User: The target is a PIN domain-containing protein from an unclassified Devosia: MLGVDTNVLVRFFVRDDEDQFSQAERLIGGAGSGTLFISPIVMVELNWVLRRVYRYSRQEVMDVLQGMTEFRQFQLGKREMITEALSLASASGVDFSDALIALLDREAGCTATVTFDVRALRLEQMLAVGEALN

The starting design is a 67-residue minibinder: MTEEEYNAILKDFFRRMKEIRDDFYRALAEVRATASDEEEKRRRVQAALDEYERAMEALFDEFDAQT

A model of the two together, with the target as the first chain:
């Protein structure tokens, strides 16, 4: 079983380098079911890179991340949590990585995740820094 | 900026991103090996996540400044 680095997924989905796209396509397309491991941290990184480096819209990123759950070749680490994070992000409009980090914090026993990000506060799991100090 | 210069910046960005992720996994492995109870484990996992987020935000800021 092979782990897939974020840059391989970026080349595959963005296709900004035809040679590396072709290599990524052969790797993924030729892989057996569940033989490519995708860690939850790689999912977070993919979200951030698409948003911050490639300036994808929120919907474009969500389409990619949802598509990640549909590849039979991929074994997603913490699949149930990733699916819940996608659902939360879709329903509330918060960023996927913020949703997943909040769920990881809850699994670790945190009562809330503290943030300065107003948009993340749409999640009930998030708390404003000012509110935490009260 | 030339395409060659941009590609070098991007290659360096992905190299540094992998280093930050490897540090995060190393921190998690150390927590699993050495934490004495569930509360210490939770606290140290949270600290590792906080550091990973800080380092990634710094990396994105540096990339933005270079491009």
């Amino acid at each position: 079983m092979l782990g897939v680095d974020t840059n391989v997924l970026v080349r595959f989905f963005v296709r900004d380098d035809e040679d590396q796209f072709s290599q990524a396509e052969r790797l993924i397309g030729g892989a057996g079911s569940g033989t490519l491991f995708i860690s939850p941290i790689v999912m977070v990184e993919l979200n951030w890179v698409l948003r911050r480096v490639y300036r994808y819209s929120r919907q474009e990123v969500m389409d990619v991340l949802q598509g990640m759950t549909e590849f039979r070749q991929f074994q997603l680490g913490k699949r149930e949590m990733i699916t819940e994070a996608l659902s939360l992000a879709s329903a509330s409009g918060v960023d996927f990585s913020d949703a997943l980090i909040a769920l990881l914090d809850r699994e670790a026993g945190c009562t809330a995740t503290v943030t300065f990000d107003v948009r993340a506060l749409r999640l009930e799991q998030m708390l404003a820094v000012g509110e935490a100090l009260n | 900026m030339t395409e060659e210069e941009y590609n070098a910046i991007l290659k360096d960005f992905f190299r540094r991103m992998k280093e930050i992720r490897d540090d995060f996994y190393r921190a998690l492995a150390e927590v699993r090996a050495t934490a004495s109870d569930e509360e210490e484990k939770r606290r140290r996992v949270q600290a590792a996540l906080d550091e990973y987020e800080r380092a990634m935000e710094a990396l994105f800021d540096e990339f933005d400044a270079q491009t």

Where do they meet?

Reply: All structures and outcomes here are computed, and none comes from a binding measurement. The binder's two helices lie across a mostly helical site. The target offers nonpolar surface at I41, W48, V49 and V53, acidic groups at D5 and E45, and basic ones at R11, R52 and R55.

User: The starting design is the current lead, then. What does R21N+Q46H do?

Reply: Binder R21, in helix 1, forms salt bridges with target D5 and E45, hydrogen-bonds to T6 and rests against I41. Binder Q46, in helix 2, grazes target D105 and C110. The variant is a far poorer predicted binder, with no reliable placement on the target. Short, neutral asparagine probably cannot replace arginine's contacts, though the trial does not separate the swaps.

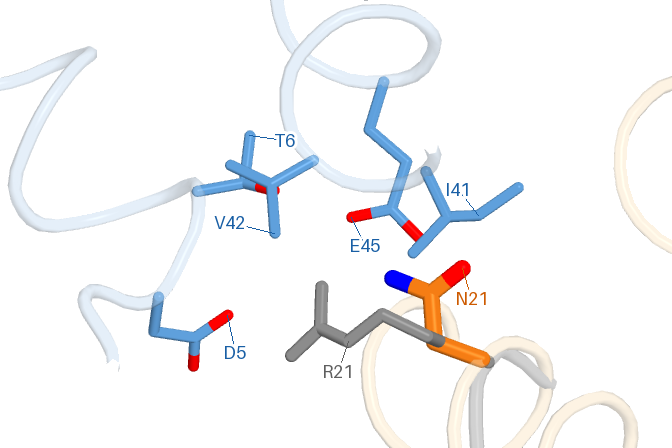
R21N is overlaid on the earlier pose, with the old side chain gray, the new one orange, and target D5, T6, I41 and E45 blue. Only one of the repeated predictions is pictured each time, with dashes for its possible hydrogen bonds; some don't hold up in repeat predictions, and the text doesn't count them.

User: And K18H+F60K?

Reply: Binder K18, in helix 1, only brushes target D5, while F60, in helix 2, sits against target W48, R52 and V53. This pair comes out far behind in the prediction, and its docking is uncertain. Lysine plausibly removes nonpolar cover while bringing a positive charge near target R52.

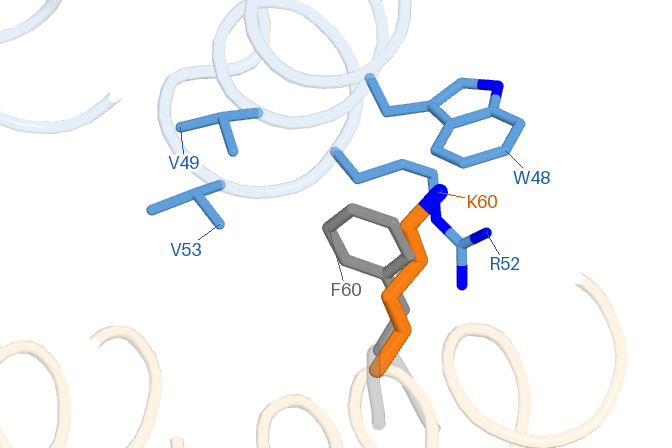
F60K is overlaid on the earlier pose beside target W48, V49, R52 and V53.

User: What about F14D+F63Y?

Reply: Binder F14, in helix 1, contacts target N7, V10 and V49, and F63, in helix 2, touches target V53. The result is a much poorer predicted binder without a dependable pose. Burying aspartate against valines is a likely cost, but the tyrosine may contribute.

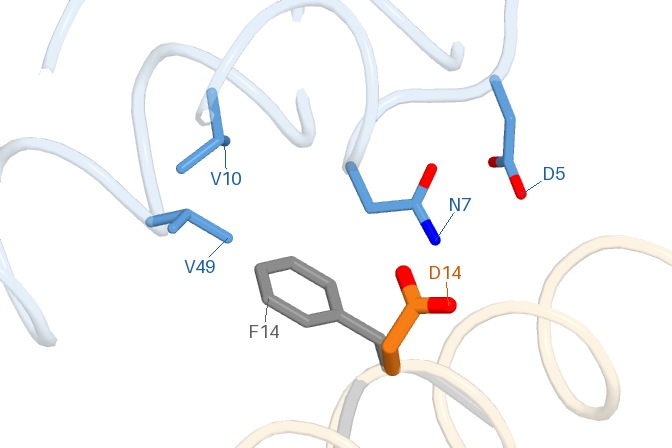
F14D is overlaid on the earlier pose near target N7, V10 and V49.

User: How does L10G+F14Y fare?

Reply: Binder L10, in helix 1, skims target R11, D16, V53 and Y54, a turn from where F14 meets the target's valines. The variant falls far behind in the prediction and finds no convincing position. Glycine may loosen the helix, and tyrosine's hydroxyl may suit the patch poorly.

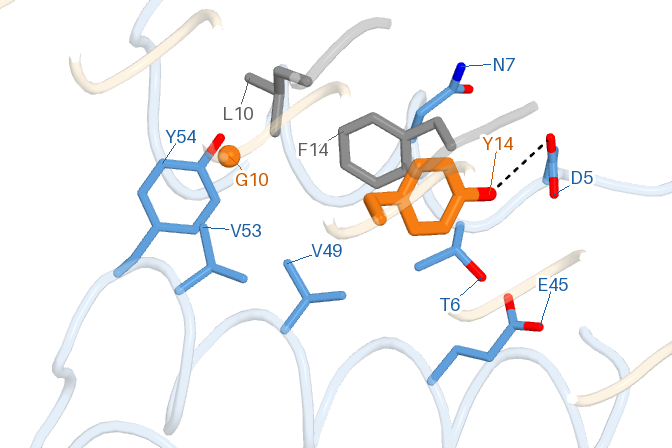
L10G+F14Y is shown with target residues including N7, V49, V53 and Y54.

User: What happens with Y6A+F60Y?

Reply: Binder Y6, in helix 1, lightly touches target V53, and F60 covers target W48, R52 and V53. This is a far poorer predicted binder, with no trustworthy pose. An added hydroxyl could be awkward to bury at position 60, although losing the Y6 ring could also matter.

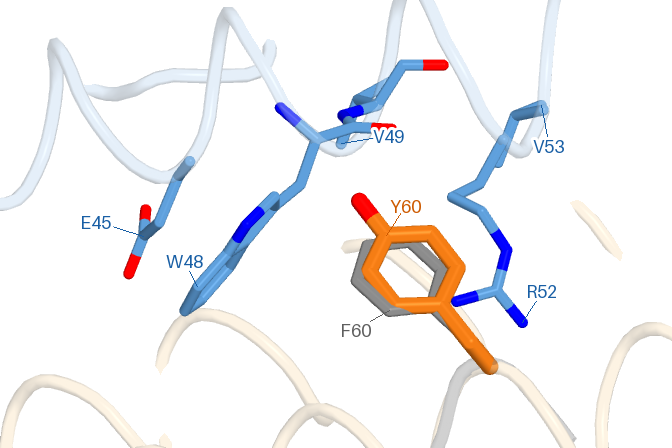
F60Y is overlaid on the earlier pose among target W48, V49, R52 and V53.

User: And Y25D+E53L?

Reply: Binder Y25, in helix 1, hydrogen-bonds to target S39 and leans on I41. Binder E53, in helix 2, just reaches target W48 and I101. The pair lands far behind in the prediction, its placement unresolved. Aspartate is probably too short and polar for tyrosine's roles, but neither swap is isolated.

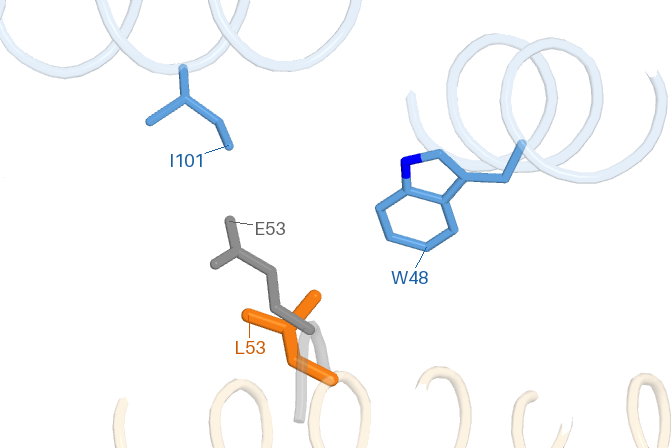
E53L is shown beside target W48 and I101.

User: What does M17A+F24Y do?

Reply: Both sit in binder helix 1, M17 against target T6, E45 and V49, and F24 against target I41. The variant is a much poorer predicted binder and has no settled pose. Alanine may leave a hollow where methionine lay, though this trial alone cannot assign the loss.

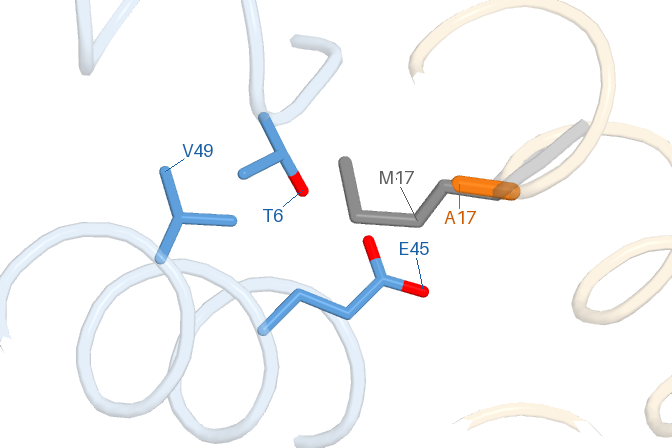
M17A is overlaid on the earlier pose with target T6, E45 and V49.

User: How about R42Q+E53M?

Reply: Binder R42, in helix 2, lies against target A108 and G109 and hydrogen-bonds to the A108 backbone, while E53 grazes target W48 and I101. The prediction puts this pair far behind, without reliable docking. Shorter glutamine might lose the hold on that edge of the site, but methionine's share is unknown.

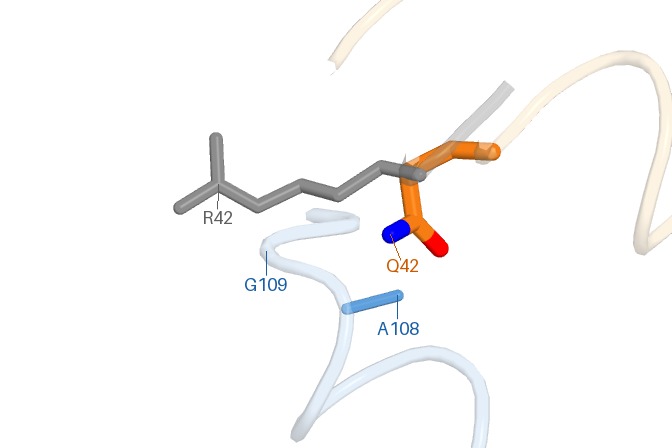
R42Q is shown next to target A108 and G109.

User: What about R21A alone?

Reply: This removes the binder arginine that pairs with target D5 and E45. It gives a far poorer predicted binder that cannot be placed with confidence. The starting design apparently depends on arginine's contacts here, which a methyl group cannot supply.

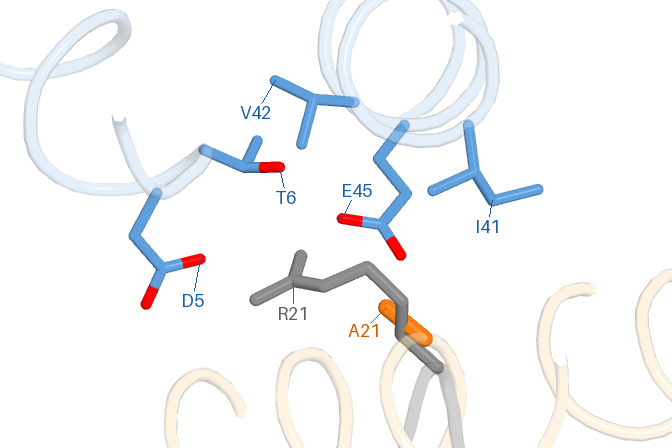
R21A is overlaid on the earlier pose near target D5, T6, I41 and E45.

User: And F24Y alone?

Reply: Binder F24 rests on target I41. The swap comes out far ahead in the prediction and becomes the current lead. Y24 rests on the same residue, so the contacts do not explain the gain. The result does suggest that M17A is the harmful half of the earlier pair.

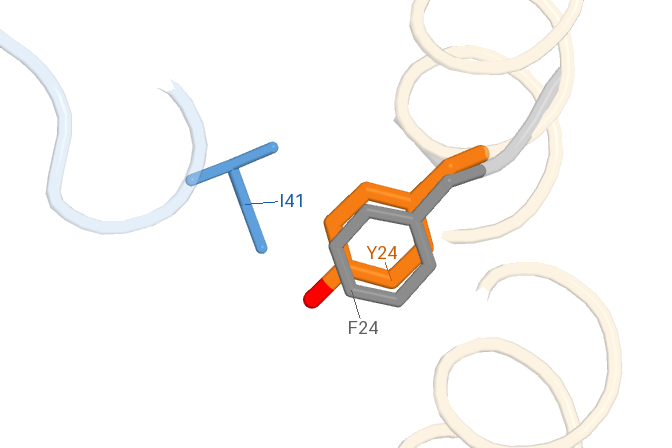
F24Y is shown against target I41.

User: With Y24 carried forward, what does E57A do?

Reply: Binder E57, in helix 2, forms a salt bridge with target R52. The variant is a much poorer predicted binder than the current lead. A57 makes no lasting contact, and the bridge from binder D64 to target R55 also disappears. Charge pairing probably steadies this stretch of helix on the target.

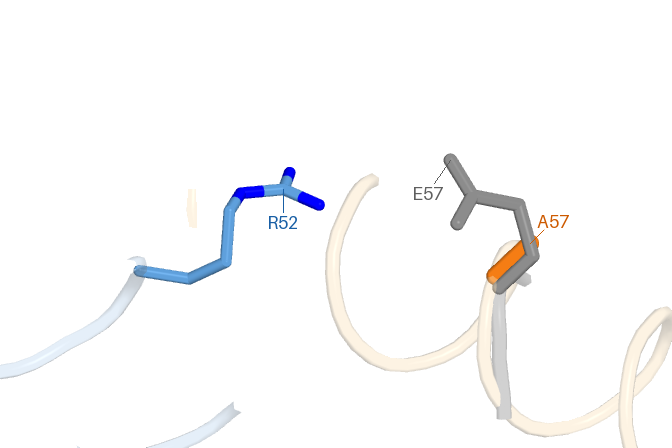
E57A is shown beside target R52.

User: What about R21T+E38P?

Reply: Binder R21 bridges to target D5 and E45 and touches I41, whereas binder E38, in helix 2, has no persistent target contact. Together the swaps come out far behind in the prediction, with no credible pose. Proline may disrupt the helix, and losing arginine may also cost something in this setting.

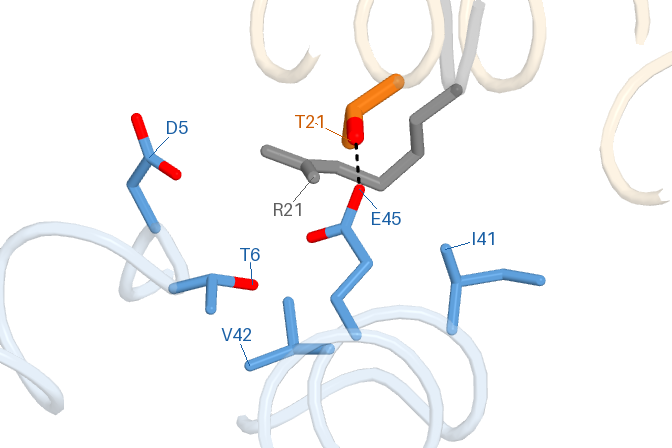
R21T is shown with target D5, T6, I41 and E45.

User: How does E53Q fare?

Reply: In the current lead, binder E53 lies against target I101. The swap makes a poorer predicted binder. Q53 keeps that contact, so the contacts leave the decline unexplained.

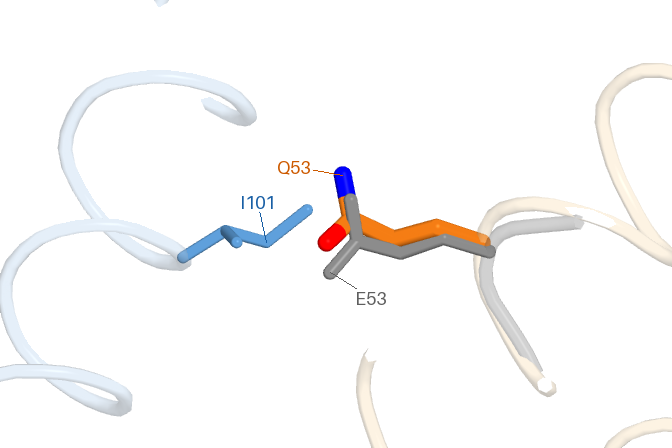
E53Q is shown next to target I101.

User: And K18S+Y52H?

Reply: Binder K18 brushes target D5. Binder Y52, in helix 2, sits against target I41 and W48 and hydrogen-bonds to E45. This variant is a better predicted binder and becomes the current lead. S18 now hydrogen-bonds to target D5, while H52 keeps tyrosine's contacts and also packs against target E45. Binder E53 shifts from target I101 to W48, near the like-charged D98. The smaller polar side chains may fit the acidic patch more closely, but neither earns the credit alone.

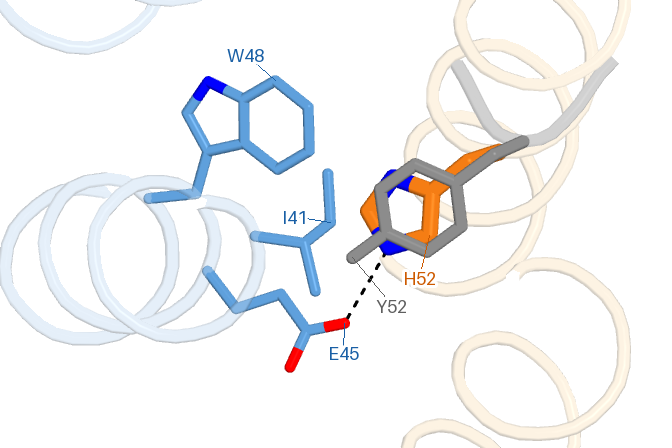
Y52H is shown among target I41, E45 and W48.

User: With S18, Y24 and H52 carried forward, what happens with F14M?

Reply: Binder F14, in helix 1, contacts target N7, V10 and V49. The swap gives a far poorer predicted binder with no dependable pose, so the current lead keeps F14. Methionine is also nonpolar, which suggests that the size and rigid shape of phenylalanine's ring matter too.

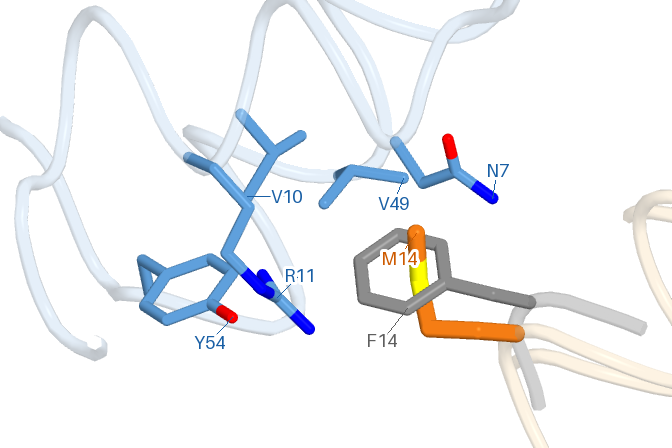
F14M is shown with target N7, V10, R11 and V49.

User: What does K11D+R21T do?

Reply: Binder K11, in helix 1, has no stable target contact. Binder R21 bridges to target D5 and E45, hydrogen-bonds to T6 and touches I41. The pair comes out ahead in the prediction and becomes the current lead. D11 forms a salt bridge with target R11, and T21 both touches and hydrogen-bonds to target E45. The new bridge, with binder S18 already engaging target D5, may make arginine dispensable, though the trial does not separate the swaps. The earlier loss with R21T could reflect either the proline or the different surroundings.

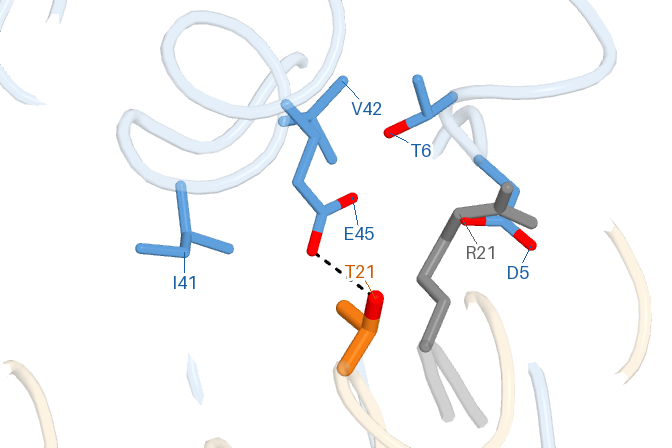
R21T is shown near target D5, T6, I41 and E45.

User: And F14Y+F60Y, from there?

Reply: Binder F14 now lies against target N7, V10 and R11, and F60 against target W48, V49, R52 and V53. The variant comes out far behind in the prediction, with uncertain placement. Hydroxyls may crowd these patches or lack partners once buried, though neither tyrosine is tried alone.

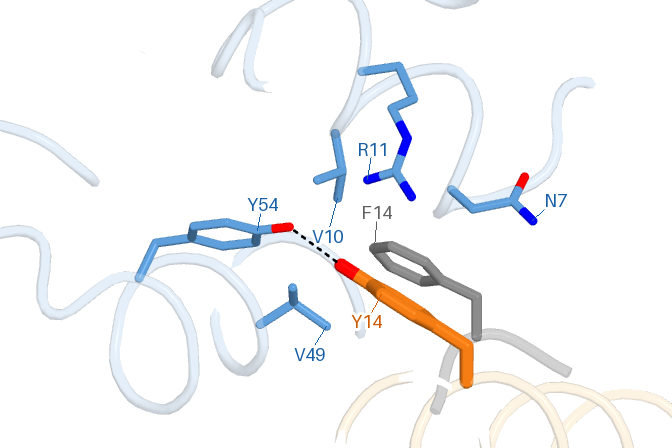
F14Y is shown beside target N7, V10, R11 and V49.

User: Which design is best overall?

Reply: The design with K11D+K18S+R21T+F24Y+Y52H, a far better predicted binder than the start: MTEEEYNAILDDFFRRMSEITDDYYRALAEVRATASDEEEKRRRVQAALDEHERAMEALFDEFDAQT

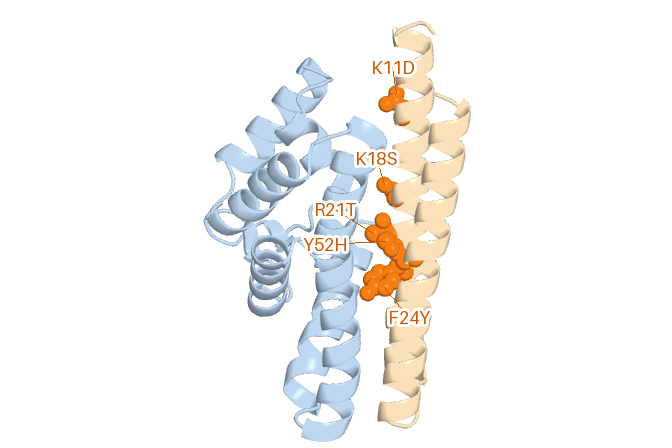
The final complex shows the target in pale blue and the binder in pale orange, with side chains that differ from the start as orange spheres.

User: What does this target want from a binder?

Reply: The predictions favor a nonpolar core, with binder F14 on target V10, M17 on target V49 and F60 over target W48 and V53, flanked by binder F13, M56 and F63. Beside target I41 they favor tyrosine at binder position 24, the only single swap here that comes out ahead, next to the retained Y25.

Around that core they favor polar partners: binder S18 for target D5, T21 and H52 for target E45, D11 for target R11, and E57 and D64 for target R52. Binder position 53 does better with glutamate than glutamine.

They disfavor alanine at binder positions 21 and 57 and methionine at 14. Paired swaps also argue, less firmly, against charges or hydroxyls at 14 and 60, shorter side chains at 17, 25 and 42, and glycine or proline within the helices.